Interviewer: The target is a bacterial 5-hydroxyisourate hydrolase, and the design is a 94-residue minibinder.

Target sequence: MTGLSTHVLDAVTGRPARGVRVTLLDATGSELASGTTDSDGRIAELAGSVLAAGRYQLVFDTGTWFSDNAIEGFYPEVIISFVADGTAGRLHIPLLLSPYAYSTYRGS

Starting binder: HNPPSEDIEEIRRITEDVIEEMIREGNEDYSDLVFDVVKMLVRNGYQLLFVDLRVDEEGNAKMKIIVEKNGYVYLVTIIKPASEEEFEVIVELQ

The predicted pose of the binder on its target:
């Protein structure tokens, strides 16, 4: 059972953003998990079980990704704060990333 | 540069093609639909301005994507009622 996944798009080129490090933090700022987006821009299982009810942060190391791709980007990181309600099922939080803008939405 | 009417038809075609592939693959994840529509629009020269996905407790899905090309802004609305097999695609110049 997966509790959390993500998907990163390079919104300038329309290509998946491979190699983005993503870290999940709890409300105290403690790391619960981390991973790196695959060749499809996905981390299918960043958290292996349903998250307990509470607040969390999903931290995308966009600065390193921009640098590795020779892109001058505005975001050293993107942090998406969200609430989990503790129910069964997966939570999916994608990132559509540009050098000076991003979008996110709750996927599931 | 294409006139807005040609962009509307292109956006509709791209969106419907992504929907057809999703159906062909048996993929029911509307997050993938939004992601792939944005991906293909960007590959065709559109700039992403906004996305939203809402699924209600009955399973009815409504997706909104706003894109820009050559100074024109387009709203793409994709509606999938839980009780219907078909998606509705609405593309509007703003």
């Amino acid at each position: 059972m997966t509790g959390l996944s993500t998907h990163v798009l390079d919104a300038v080129t329309g290509r998946p953003a491979r190699g983005v490090r993503v870290t999940l933090l709890d409300a105290t700022g403690s790391e619960l998990a981390s991973g790196t987006t695959d060749s499809d821009g996905r981390i299918a299982e960043l958290a292996g079980s349903v998250l307990a009810a509470g607040r969390y942060q999903l931290v995308f190391d966009t600065g390193t990704w921009f640098s590795d791709n020779a892109i001058e980007g505005f975001y050293p990181e993107v942090i998406i704060s969200f609430v989990a309600d503790g129910t069964a099922g997966r939570l999916h939080i994608p990132l559509l990333l540009s050098p000076y803008a991003y979008s996110t939405y709750r996927g599931s | 540069h294409n006139p807005p009417s040609e962009d509307i038809e292109e956006i509709r075609r791209i969106t419907e093609d992504v929907i057809e592939e999703m159906i062909r693959e048996g993929n029911e994840d509307y997050s993938d639909l939004v992601f792939d529509v944005v991906k293909m629009l960007v590959r065709n020269g559109y700039q992403l301005l906004f996305v939203d996905l809402r699924v209600d407790e009955e399973g009815n899905a409504k997706m909104k994507i706003i894109v820009e090309k050559n100074g024109y802004v387009y709203l793409v609305t994709i509606i999938k009622p839980a009780s219907e097999e078909e998606f509705e695609v609405i593309v509007e110049l703003q």

Where do they meet?

Designer: All structures and binding effects here are computed, not measured. The binder's second helix and first strand lie against target strands bearing His7, Leu9 and Leu96, and target loops around Val12 and Tyr105.

Interviewer: Binder Arg43, in the second helix, rests against target Gly14 and hydrogen-bonds to its backbone. Is the binder improved by Arg43Gly?

Designer: It appears not; predicted binding worsens against the parent, meaning the best design so far. Glycine only grazes target Thr13, and losing the Gly14 bond probably hurts.

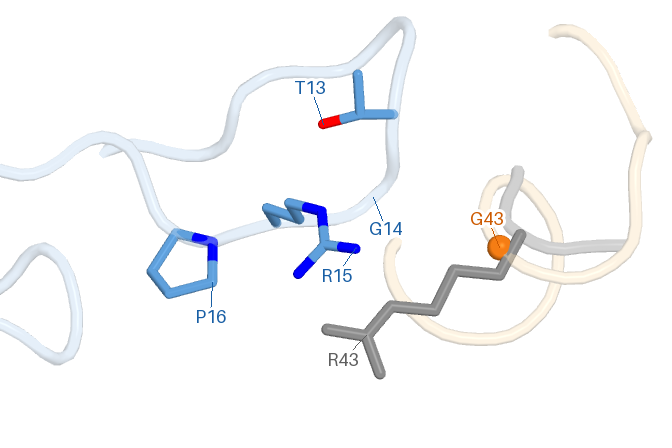
Arg43Gly, with the old side chain gray, the replacement orange, and target Thr13 through Pro16 blue. Only one of the repeated predictions is pictured each time, with dashes for its possible hydrogen bonds; some don't hold up in repeat predictions, and the text doesn't count them.

Interviewer: Binder Ser5, in the first helix, has no lasting target contact. Judge Ser5Glu: does binding drop?

Designer: No, it is predicted to hold steady. Glutamate makes no lasting contact either, and the parent keeps serine.

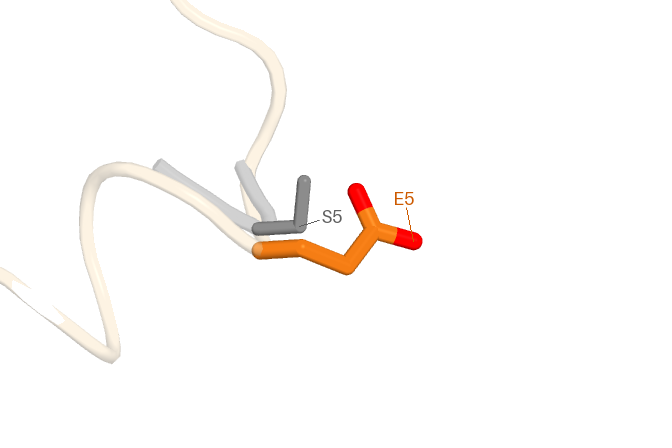
Ser5Glu, with no target residue near enough to draw.

Interviewer: In the second helix, binder Ser31 touches target Gly107 and hydrogen-bonds through its backbone to Tyr105. Does Ser31Tyr lose or gain affinity?

Designer: It loses predicted affinity. Tyrosine keeps the backbone bond, lies against target His92, Pro94 and Tyr105, and bonds to Arg106, while binder Val55 gains a backbone bond to target Gly107. These additions don't explain the loss, though the bulk may be hard to accommodate.

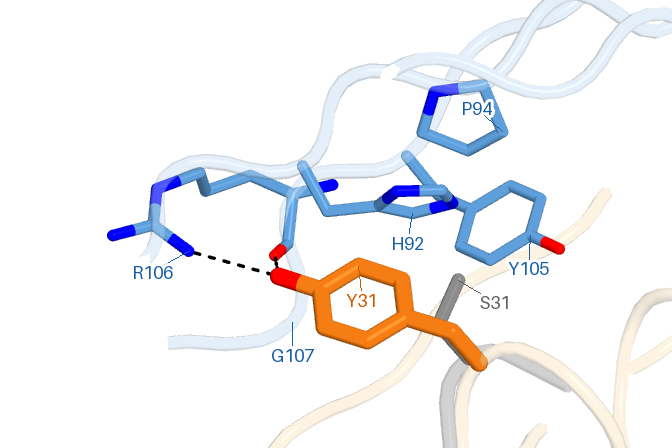
Ser31Tyr beside target His92, Pro94, Tyr105, Arg106 and Gly107.

Interviewer: Binder Phe35, on the same helix, nestles against target His7, Val8, Leu9 and Leu96, its backbone bonding to Tyr105. Is Phe35Tyr likely to make the binder stickier?

Designer: No, modelled binding is about unchanged, so phenylalanine stays. Tyrosine keeps the packing and hydrogen-bonds to target His7 and the Val8 backbone, but loses the Tyr105 bond. The new bonds may merely repay the cost of burying a hydroxyl.

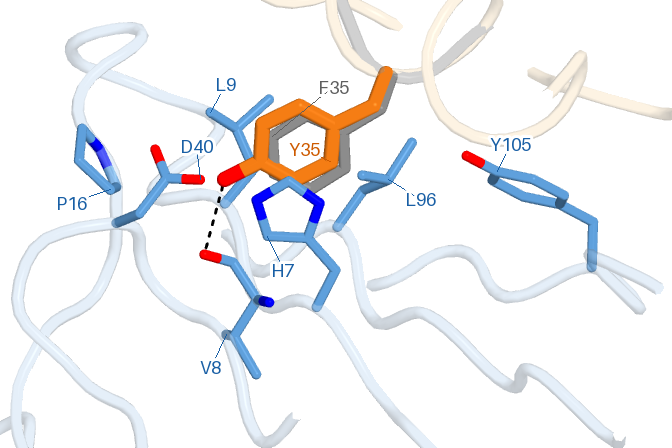
Phe35Tyr among target His7, Val8, Leu9, Leu96 and Tyr105.

Interviewer: Back at the binder arginine that bonds to target Gly14, does Arg43Leu reduce affinity?

Designer: Yes, it reduces computed affinity. Leucine still touches Gly14 but, like glycine, lacks the hydrogen bond, suggesting that contact alone is insufficient.

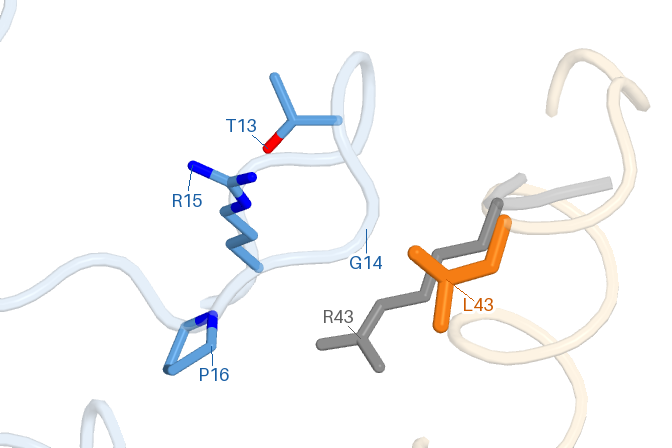
Arg43Leu beside target Thr13 through Pro16.

Interviewer: Binder Asp29, in a loop, just brushes target Arg90. Does Asp29His improve the binder?

Designer: It appears not; the prediction hardly moves, and aspartate stays. Histidine hydrogen-bonds to Arg90, but competition from water may make that bond worth little.

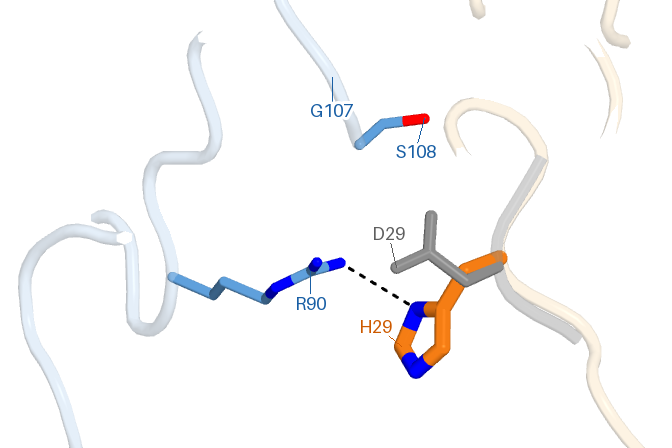
Asp29His near target Arg90, Gly107 and Ser108.

Interviewer: Phe35Tyr/Arg43Pro/Leu53Ile changes the binder's ring beside target Leu96, its arginine at target Gly14, and a first-strand leucine touching target Tyr105 and Gly107. Does binding drop?

Designer: Yes, predicted binding drops sharply, and no reliable bound arrangement emerges. Proline is a plausible culprit, since it removes arginine's bond and tends to disrupt helices. Phe35Tyr alone is neutral, but the other replacements aren't separated.

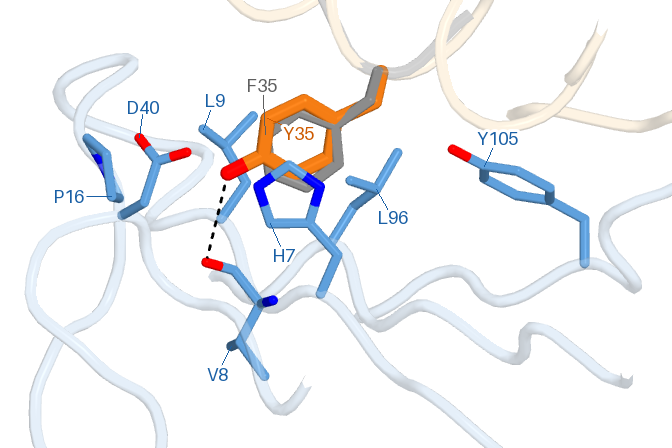
The Phe35Tyr replacement of this variant, with target His7, Val8, Leu9 and Leu96.

Interviewer: Binder Ser31 still sits against target Gly107, with its backbone bonded to Tyr105. Tell me whether Ser31Gly loses or gains affinity.

Designer: It gains predicted affinity and becomes the parent. Glycine keeps the Tyr105 bond and adds a backbone-to-backbone hydrogen bond with Gly107. Having no side chain probably lets the main chains approach closely, which also fits tyrosine's result.

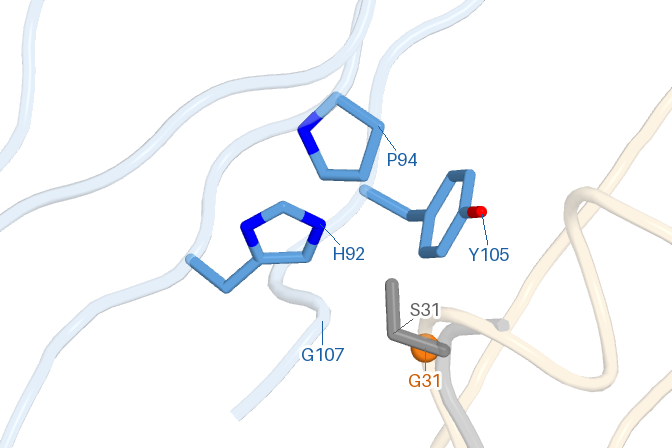
Ser31Gly with target His92, Pro94, Tyr105 and Gly107.

Interviewer: Binder Asn70 lies in a loop without persistent target contact. Is Asn70Asp likely to be stickier?

Designer: No, expected binding is much the same. Aspartate doesn't engage the target either, and the parent stands.

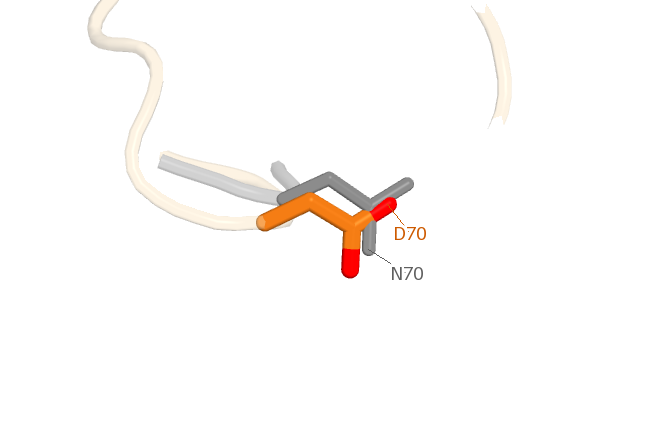
Asn70Asp, with no target residue within drawing distance.

Interviewer: Does Phe35Leu, replacing the binder's ring against target His7, Val8, Leu9 and Leu96, reduce affinity?

Designer: Yes, it greatly reduces modelled affinity. Leucine touches target His7, Pro94, Leu96 and Tyr105 and retains the backbone bond, but misses Val8 and Leu9. This patch seems to need an aromatic ring's reach and flat shape.

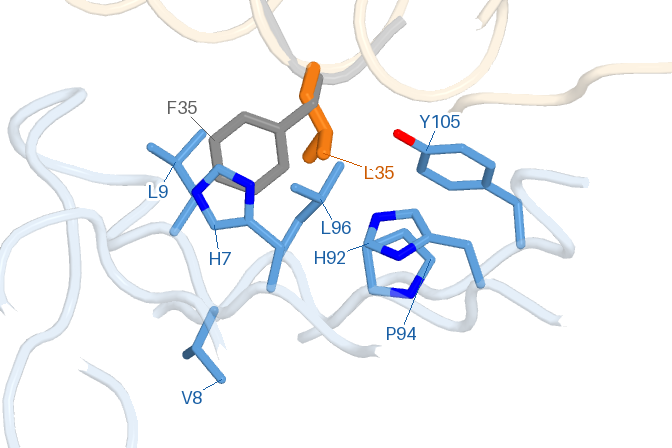
Phe35Leu among target His7, Val8, Leu9, Pro94, Leu96 and Tyr105.

Interviewer: Binder Gly31 bonds to target Tyr105 and Gly107, binder Leu53 touches both, and binder Phe35 covers the patch around target Leu9. Is the design improved by Gly31Ile/Phe35Tyr/Leu53Phe?

Designer: It appears not; predicted binding worsens. Isoleucine meets target Arg90 and His92 but forfeits glycine's backbone bonds. Tyrosine again bonds to target His7 and Val8, and phenylalanine preserves leucine's contacts. Binder Asp32 and Val38 also pick up target His7 and Leu9, respectively. Bulk at position 31 is my suspect, though this combination cannot prove it.

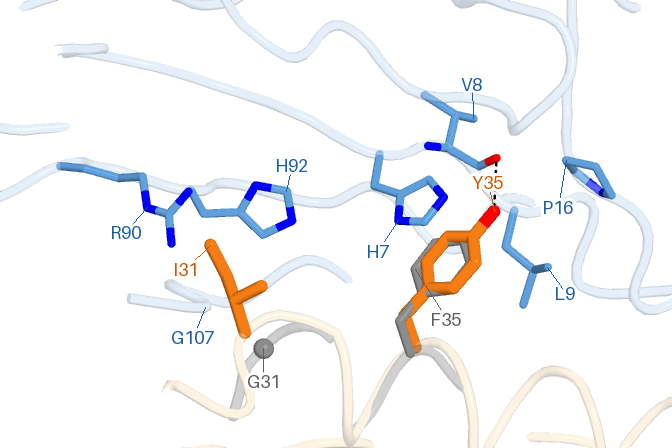
Phe35Tyr and Gly31Ile with target His7, Val8, Leu9, Arg90, His92 and Gly107.

Interviewer: Binder Tyr30, early in the second helix, only skims target Gly107. Judge Tyr30Asp: does binding drop?

Designer: No, computed binding climbs, making this the parent. Aspartate's touch on Gly107 is just as faint, so contacts don't explain the gain. A negative charge near a helix's start can stabilize it, which might contribute.

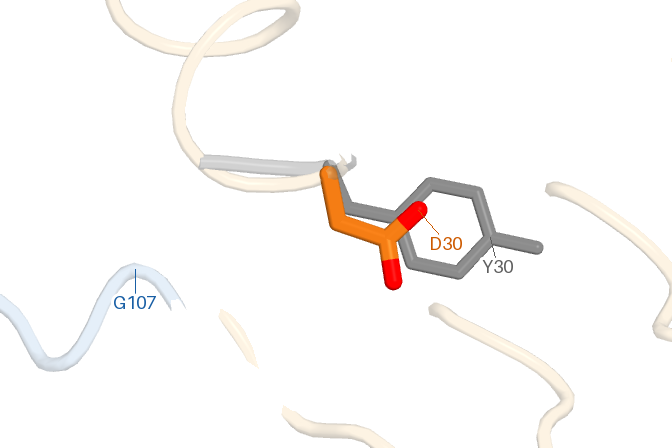
Tyr30Asp beside target Gly107.

Interviewer: Binder Asp29 now grazes target His92 and Gly107. Binder Val42, in the second helix, presses against target Ala11 through Gly14, while binder Asn70 has no regular partner. Does Asp29Ser/Val42Ala/Asn70Asp lose or gain affinity?

Designer: It gains predicted affinity, and all three replacements carry forward. Ser29 and Asp70 make no lasting contact, and Ala42 only brushes that target stretch, but binder Gln47 gains a hydrogen bond to target Val12's backbone. Perhaps the smaller alanine makes room for it. Asn70Asp is neutral in an earlier parent, and no single replacement can take the credit.

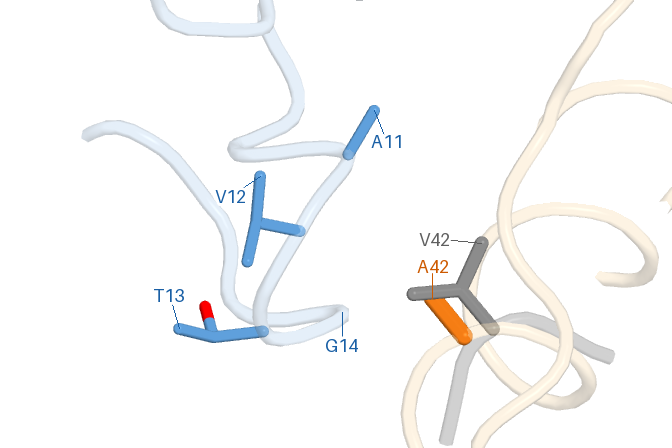
The Val42Ala replacement beside target Ala11 through Gly14.

Interviewer: Binder Val51, on the first strand, leans on target Leu96 and Tyr105. Is Val51Ala likely to make it stickier?

Designer: No, predicted binding is about level, so valine stays. Alanine gives up that packing, but its backbone bonds to target Ser103, and binder Leu48 gains contact with target Ala11. These changes may cancel out.

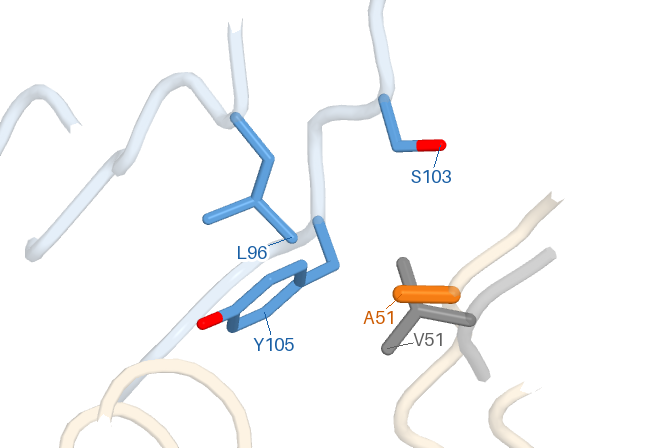
Val51Ala with target Leu96, Ser103 and Tyr105.

Interviewer: Binder Phe35 still covers target His7, Val8, Leu9 and Leu96. Does Phe35Lys reduce affinity?

Designer: Yes, expected affinity falls steeply, and the binder cannot be placed with confidence. Lysine probably suffers both from lacking a ring and from bringing a charge onto a largely nonpolar patch.

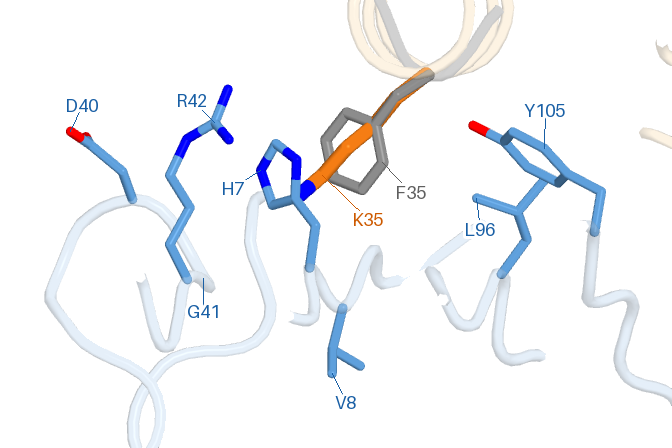
Phe35Lys laid onto the parent's pose, near target His7, Val8, Asp40, Arg42 and Leu96.

Interviewer: Binder Val37 is in the second helix but makes no sustained target contact. Does Val37Thr improve the binder?

Designer: It appears not; modelled binding is essentially unchanged. Threonine finds no steady partner either, and valine remains.

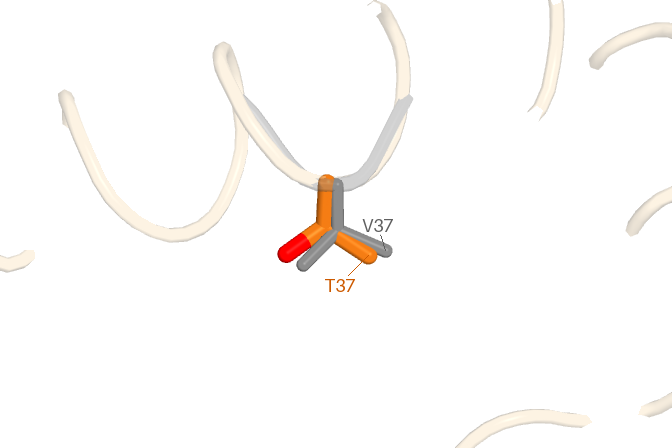
Val37Thr, with no target residue close enough to show.

Interviewer: Which design comes out best overall?

Designer: The one carrying Asp29Ser/Tyr30Asp/Ser31Gly/Val42Ala/Asn70Asp. It is predicted to bind far better than the starting design, with a confidently modelled interface.

Final binder: HNPPSEDIEEIRRITEDVIEEMIREGNESDGDLVFDVVKMLARNGYQLLFVDLRVDEEGNAKMKIIVEKDGYVYLVTIIKPASEEEFEVIVELQ

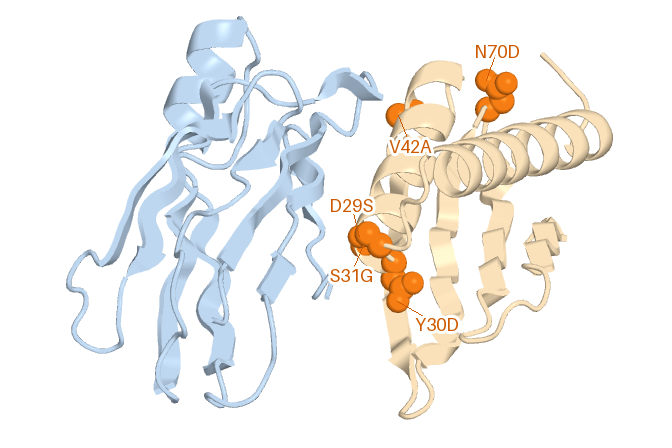
The final complex, with the target pale blue, the binder pale orange, and side chains that differ from the start as orange spheres.

Interviewer: What does this target want from a binder?

Designer: The predictions favor an aromatic ring at binder position 35, either phenylalanine or tyrosine, against target His7, Val8, Leu9 and Leu96. They favor glycine at 31 for backbone bonds to target Tyr105 and Gly107, and arginine at 43 to bond with target Gly14.

Around these, binder Val34, Val38, Lys39, Leu48, Val51 and Leu53 supply packing, with alanine tolerated at 51. Binder Asp32 forms a salt bridge with target Arg42, and binder Gln47 bonds to target Val12, though no variant replaces either. Aspartate at 30 is favored too, as are Ser29, Ala42 and Asp70 as a set.

The predictions disfavor bulk at 31, leucine or lysine at 35, and giving up arginine at 43. Extra contacts alone don't ensure better predicted binding; a close backbone fit and a well-seated ring appear to matter more.